# Binder replacements at a polyketide cyclase interface

The target was a polyketide cyclase from the Terrabacteria group.

Target sequence: MPVHIEVSQVIGRPLEKVFHFIVHEHVRNHPRWDPDIELEQLSEGPIGMGTLIRRTNVRSGTPVEGSMQVVEFEEKQAFATLIHDGPVEMLGRISFEELGDNQTRVTTSVDFPGLDETKIDRNFMLSRLERSQQNRKQLIESEL

Starting minibinder: MEKRYMDMTLEELREKFARAMERILRKLVRGEPLTREERELLYALSFFFPEEYREFRERVRRER

The predicted pose of the binder on its target:
């Protein structure tokens, strides 16, 4: 079974603003909640289905080039990208649920196609995801 | 056509790193640039074998 990790969090801001920050401004904002990642949009136009983004990961101490391509885009509902971090393949998905009272539930998942728990440490990857998502929540709640 | 890292067994990955480990070490110690393949290999090591990666980076630091 491929490895799947998932984190849900409630962000105390309206759905439209949260979606805009995370998805429409993804290239600008992703490096702010995960400073090991640098992004440059390669395709023209606003982010949408099929958008291609150059991704550089500096987590290992030397830059590793990769890519992100948008494979799901549903306004105010879902955003998914096929990610290459150099030789590593991931599918990242973010979904949004309006909770009322200006609160939004954001669920972020990562799938690692072709990998199982004998090849990677699921708990380590989950804790890394949890940290980045907490950074994102704090950033959104301070700025919006 | 090269086999993707994601499709390799852990043993194949260890062998791939072992063949390049001393060359990469010397380059890092001397401050020489790594090739794209060498950078990708180091990233793969950090992803699949994080403890071995930490030990490798400590060795680089000691030998600089």
């Amino acid at each position: 079974m491929p490895v799947h990790i998932e984190v849900s969090q409630v962000i105390g801001r309206p759905l439209e603003k949260v979606f805009h920050f995370i998805v429409h401004e993804h290239v600008r904002n992703h490096p702010r909640w995960d400073p090991d990642i640098e992004l440059e949009q390669l395709s023209e136009g606003p982010i949408g289905m099929g958008t291609l983004i150059r991704r550089t990961n500096v987590r290992s101490g030397t830059p590793v080039e990769g890519s992100m391509q948008v494979v799901e885009f549903e306004e105010k509902q879902a955003f998914a990208t096929l990610i290459h971090d150099g030789p590593v393949e991931m599918l990242g998905r973010i979904s949004f649920e309006e909770l009322g009272d200006n609160q939004t539930r954001v669920t972020t998942s990562v799938d690692f196609p072709g990998l199982d728990e004998t090849k990677i440490d699921r708990n380590f990857m989950l804790s890394r995801l949890e940290r980045s998502q907490q950074n994102r929540k704090q950033l959104i709640e301070s700025e919006l | 056509m090269e086999k993707r890292y994601m499709d390799m067994t852990l043993e194949e990955l260890r062998e791939k790193f072992a063949r390049a480990m001393e060359r990469i070490l010397r380059k890092l110690v001397r401050g020489e640039p790594l090739t794209r393949e060498e950078r990708e290999l180091l990233y793969a090591l950090s992803f699949f074998f994080p403890e071995e990666y930490r030990e490798f980076r400590e060795r680089v630091r000691r030998e600089r």

All structures and binding outcomes here were computed, not measured.

## Helix 2 and the N-terminal region

The first candidate carried methionine in place of Phe47, a helix 2 residue that lay against target Val88, Phe112, Leu115, Ile120 and Met125. In the model, this appeared to leave the binder worse at binding than the starting design. No reliable pose emerged, but a flexible methionine may have filled this hydrophobic patch less well than a broad ring.

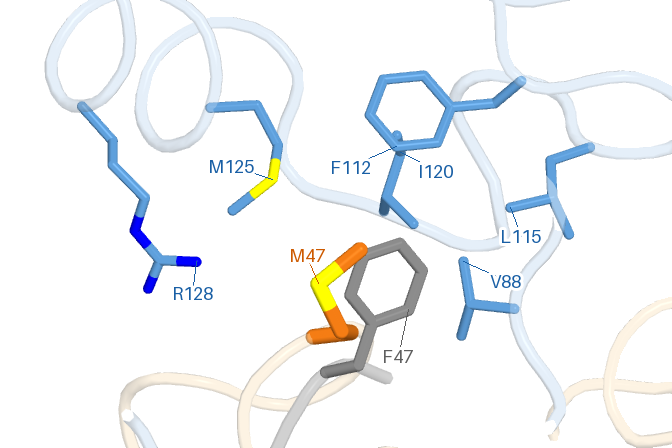
Methionine in place of binder Phe47 near target Val88, Phe112 and Met125, with the old side chain gray, the new one orange and target residues blue. Each close-up shows one of several predicted models, with close polar atoms joined by dashes; the description keeps to bonds found in a majority of the models.

The next candidate combined glutamate in place of Met8, isoleucine in place of Phe47, aspartate in place of Phe48 and asparagine in place of Tyr53. Both phenylalanines had covered the hydrophobic patch, while the Met8 backbone had hydrogen-bonded to target Lys119 and Tyr53 to the backbone of target Ser60. The predicted effect was a large impairment. The binder could not be placed confidently; losing both rings and bringing charge to a nonpolar surface were plausible causes.

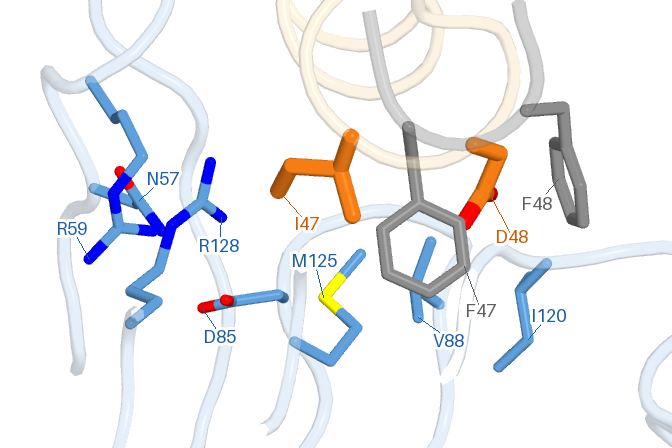
Isoleucine and aspartate in place of binder Phe47 and Phe48, overlaid on the earlier pose near target Val88, Ile120 and Met125.

Glutamate in place of Leu10, which had touched target Lys119 from helix 1, came with tyrosine in place of Arg39, which had met target Thr62 and hydrogen-bonded to the Pro63 backbone. In predicted binding, the pair was a large step backward from the starting design. Without a dependable pose, neither replacement could be singled out.

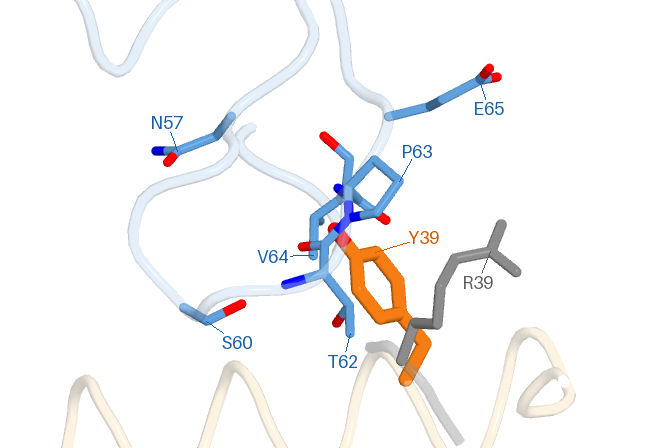
Tyrosine in place of binder Arg39, overlaid on the earlier pose near target Thr62 and Pro63.

Phenylalanine in place of Met6 accompanied alanine in place of Glu40. From the N-terminal loop, Met6 had contacted target Val88, Glu89, Leu115 and Lys119, while Glu40 had rested on target Pro87. The expected effect was much weaker binding. The pose was uncertain, although a rigid ring might have fitted poorly where methionine could bend, and alanine offered little reach.

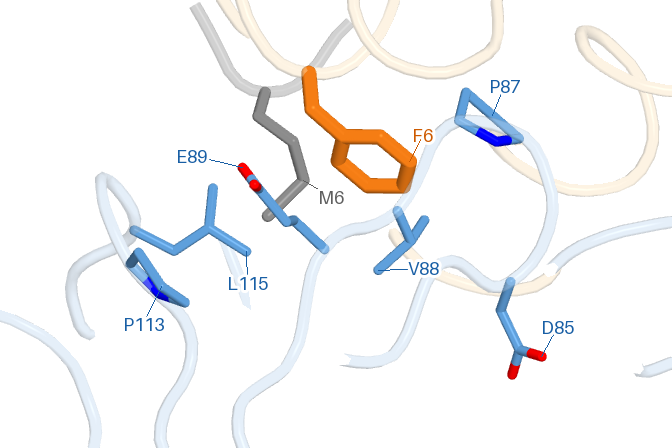
Phenylalanine in place of binder Met6, overlaid on the earlier pose near target Val88, Glu89 and Leu115.

Tyrosine in place of Ser46 changed a helix 2 residue that had only grazed target Ser60. Once it was introduced, the modelled interaction strengthened, and this candidate became the current lead. Tyr46 lay against target Arg59 and Phe124 and hydrogen-bonded to Arg128, suggesting that it bridged a gap serine could not. Binder Glu40 also gained contact with target Gly86, and binder Tyr43 with target Asn57.

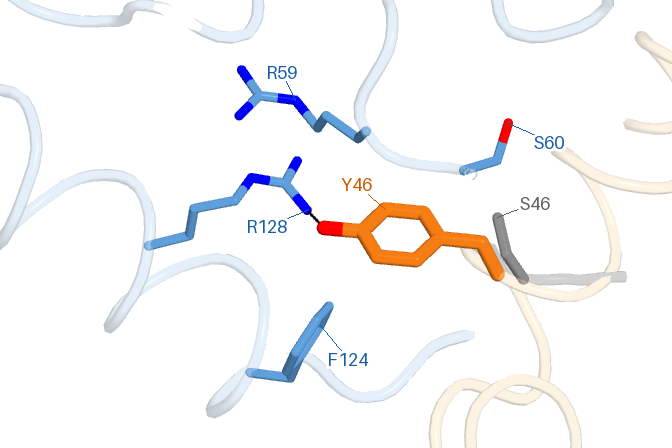
Tyrosine in place of binder Ser46 near target Arg59, Ser60, Phe124 and Arg128.

## Helix 3 and neighbouring contacts

Another candidate carried tryptophan in place of Asp7, arginine in place of Tyr43, lysine in place of Phe48 and leucine in place of Tyr53. Asp7 had brushed target Lys119, Tyr43 had hydrogen-bonded to target Asn57 and Asp85, Phe48 had covered target Leu115 and Ile120, and Tyr53 had held target Ser60. The model suggested that the binder was far worse at binding. It gave no trustworthy pose, possibly because charged side chains substituted poorly for interface rings.

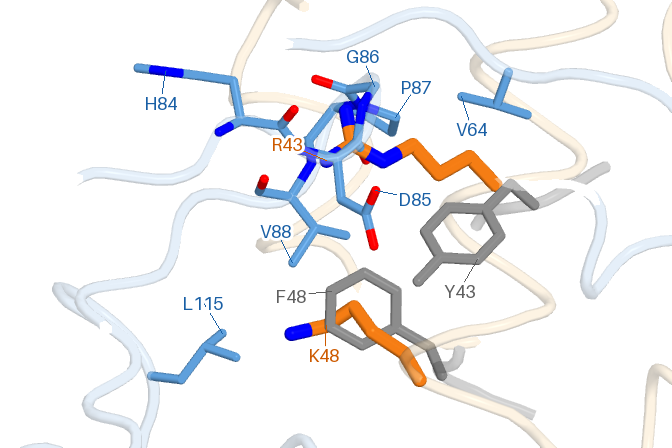
Arginine and lysine in place of binder Tyr43 and Phe48, overlaid on the earlier pose near target Asp85, Val88 and Leu115.

Lysine was next put in place of both Arg4, which had formed a salt bridge with target Glu89, and Arg57, which had skimmed target Ser60 and Gly61 from helix 3. The prediction was a probable wash, and the current lead stood. Neither lysine held a steady contact, so the salt bridge seemed dispensable.

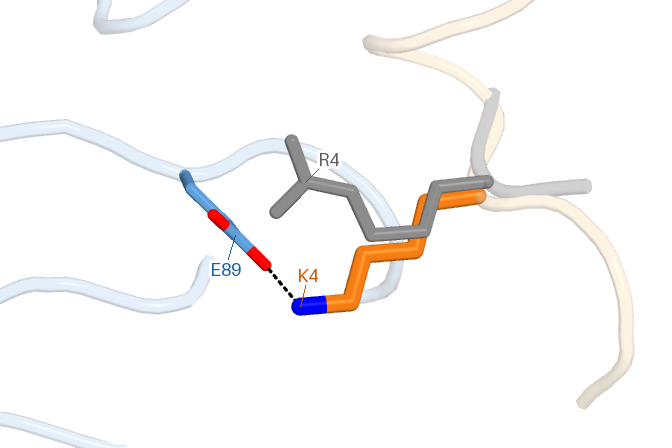
Lysine in place of binder Arg4 near target Glu89.

Histidine in place of Tyr53 and methionine in place of Arg57 altered helix 3 where it met the target loop at Ser60 and Gly61. In computed binding, the pair improved on the current lead and was carried forward. His53 kept the hydrogen bond to the target Ser60 backbone, and Met57 remained peripheral. Binder Leu34 and Leu42 now reached target Thr62 and Ser60, respectively, perhaps because smaller side chains let the surfaces settle closer.

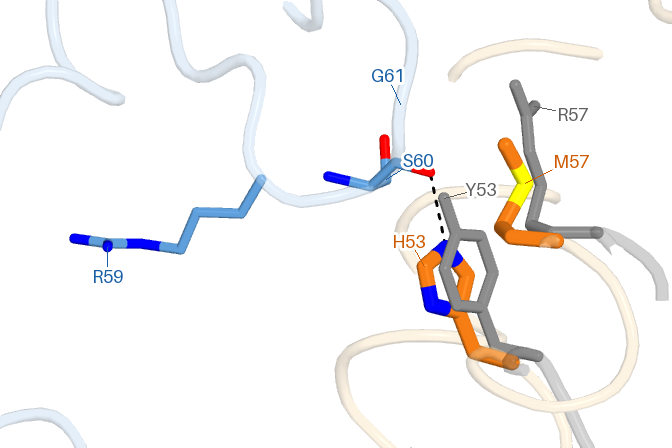
Histidine and methionine in place of binder Tyr53 and Arg57 near target Arg59, Ser60 and Gly61.

The following candidate had glutamate in place of Asp7, lysine in place of Arg39, histidine in place of Glu40 and phenylalanine in place of Tyr43. Asp7 had bordered target Lys119, Arg39 target Thr62 and Pro63, and Glu40 target Pro87; Tyr43 had sat among target Asn57, Ser60, Val64, Asp85 and Val88. The expected effect was stronger binding, and all four replacements were kept.

Phe43 lost the hydrogen bond to target Asp85 but added contact with Pro87, and His40 met target Gly86 and Pro87. Lys39 retained only target Thr62, and Glu7 stayed marginal. Better packing against the target's Pro87 loop may have outweighed the lost hydrogen bonds, although no replacement was isolated.

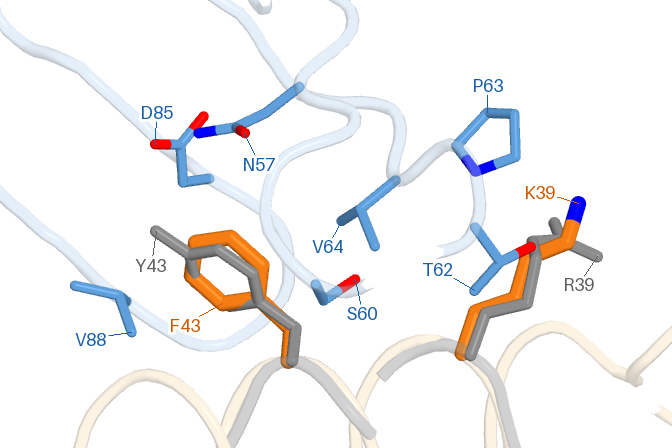
Phenylalanine and lysine in place of binder Tyr43 and Arg39 near target Thr62, Val64, Asp85 and Val88.

## In and around the contact face

Asparagine in place of Phe49 changed a loop residue that had no regular target contact. With it introduced, the predicted interaction weakened greatly, and no reliable pose remained. Contacts did not explain this; the ring may have supported the binder's own fold.

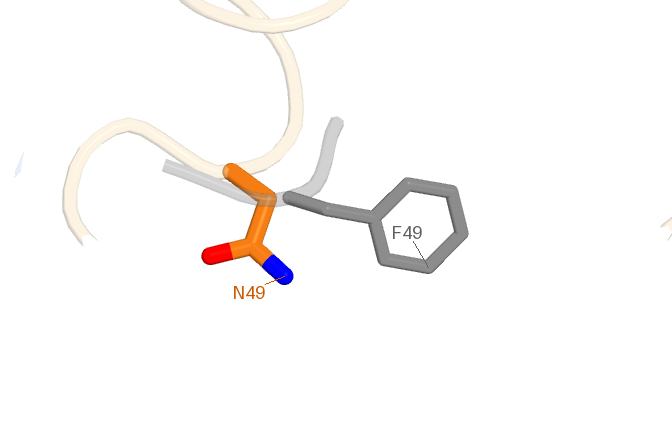
Asparagine in place of binder Phe49, overlaid on the earlier pose.

Tyrosine in place of Phe43, whose ring had spanned target residues including Val64 and Pro87, was paired with phenylalanine in place of His53, the hydrogen-bond partner of target Ser60. In the model, these appeared to leave the binder much worse at binding. Its placement was uncertain. Tyr43 had served in earlier leads, so suspicion fell on Phe53, whose side chain could not make that hydrogen bond, but the effects were not separated.

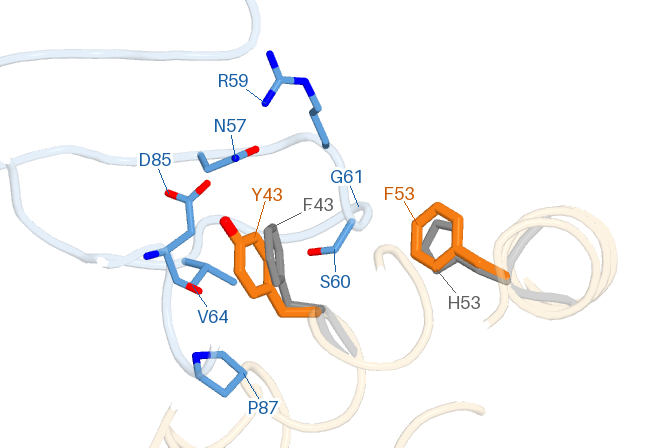
Tyrosine and phenylalanine in place of binder Phe43 and His53, overlaid on the earlier pose near target Ser60, Val64 and Asp85.

Arginine in place of Pro33 altered a loop position without a lasting target contact. The computed outcome was a likely wash, and the replacement was not kept. Arg33 also found no steady partner, which probably explained the tolerance.

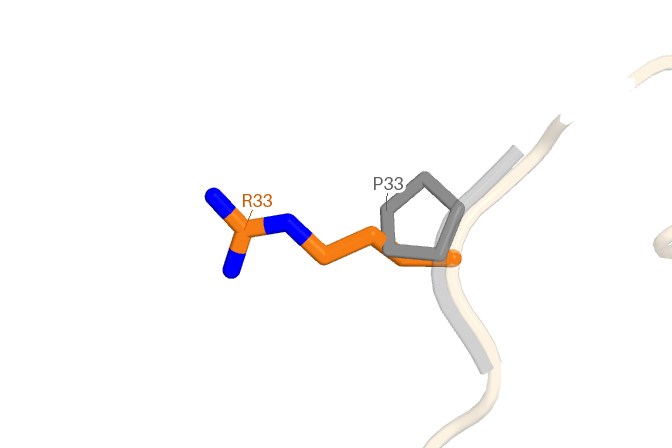
Arginine in place of binder Pro33.

Glutamate in place of the binder's Arg59 reversed a helix 3 charge that had not consistently engaged the target. In predicted binding, it was neither a gain nor a loss, and the current lead remained. Glu59 was equally unengaged, so charge there seemed to matter little.

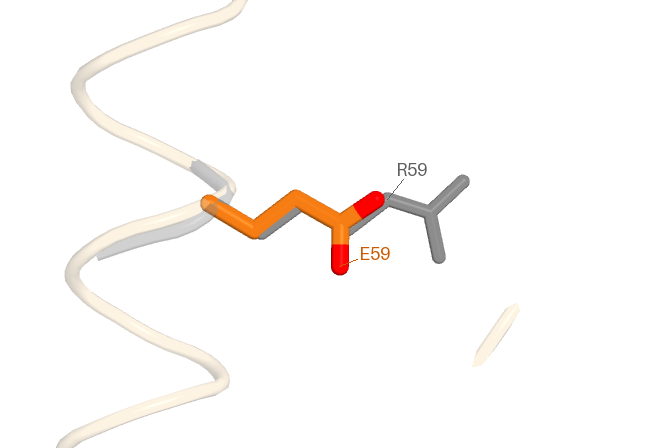
Glutamate in place of binder Arg59.

## The helix 2 rings and the N-terminal loop

Phenylalanine in place of Tyr46 came with isoleucine in place of Phe48. Tyr46 had hydrogen-bonded to target Arg128, and Phe48 had covered target Leu115, Lys119 and Ile120. The expected effect was far weaker binding. Phe46 kept its packing without the hydrogen bond, Ile48 reached only target Lys119, and binder Leu42 lost target Ser60. The missing hydroxyl, the reduced hydrophobic cover or both could have been responsible.

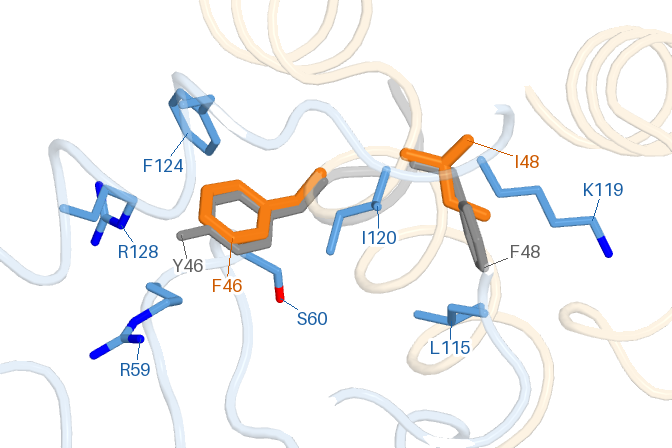
Phenylalanine and isoleucine in place of binder Tyr46 and Phe48 near target Leu115, Ile120, Phe124 and Arg128.

Serine in place of Tyr5 and histidine in place of Phe43 changed residues that had both leaned on target Pro87. Once they were introduced, the modelled interaction weakened sharply. Ser5 made no steady contact, while His43 hydrogen-bonded to target Asp85 but lost Asn57, Pro87 and Val88. Binder Met6 and His40 also shed contacts, suggesting that new polar bonds did not repay the lost packing.

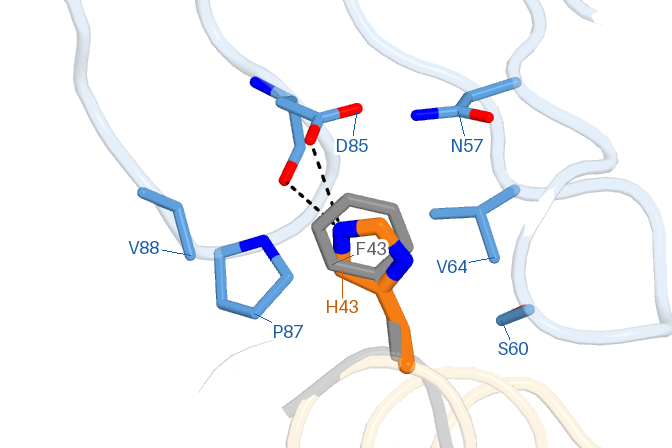
Histidine in place of binder Phe43 near target Val64, Asp85, Pro87 and Val88.

Leucine in place of Glu7 changed a loop residue that had lightly touched target Lys119. In the model, this appeared to leave the binder worse at binding. Leu7 made the same glancing contact, so packing offered no explanation; lost charge attraction to that lysine was one possibility.

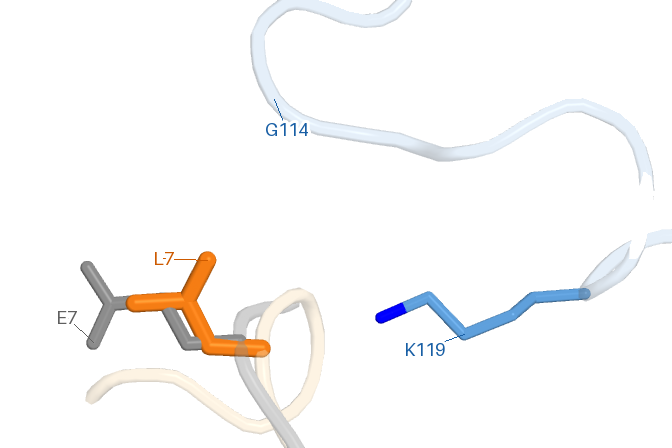
Leucine in place of binder Glu7 near target Gly114 and Lys119.

## The whole interface

The best design carried Glu7, Lys39, His40, Phe43, Tyr46, His53 and Met57. It was predicted to bind far better than the starting design, with a confidently modelled interface.

Final sequence: MEKRYMEMTLEELREKFARAMERILRKLVRGEPLTREEKHLLFALYFFFPEEHREFMERVRRER

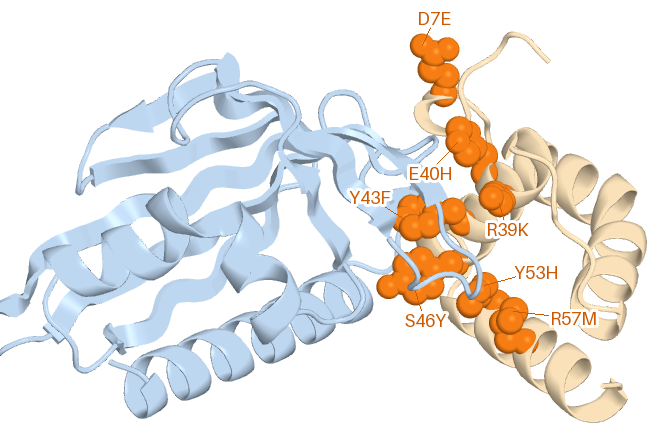
The final complex, with the target pale blue, the binder pale orange and side chains that differed from the start as orange spheres.

The predictions favored an aromatic face on helix 2: Phe47 and Phe48 over the target's hydrophobic patch around Leu115 and Ile120, Phe43 among target Val64, Pro87 and Val88, and Tyr46 reaching target Phe124 and Arg128. Tyr46 was the only gain traced to a single replacement. At binder position 53, they favored a ring able to hydrogen-bond to the target Ser60 backbone, with Leu34, Lys39 and Leu42 lining the same target loop. Binder Tyr5 and His40 covered target Pro87, while Met6, Met8 and Leu10 held target Lys119, with an acidic residue preferred at position 7.

The predictions disfavored giving up Phe47 or Phe49, even though the latter made no steady target contact. On the less direct evidence of combined replacements, they also argued against charge at binder positions 43 and 48, and against trading broad ring packing for extra hydrogen bonds.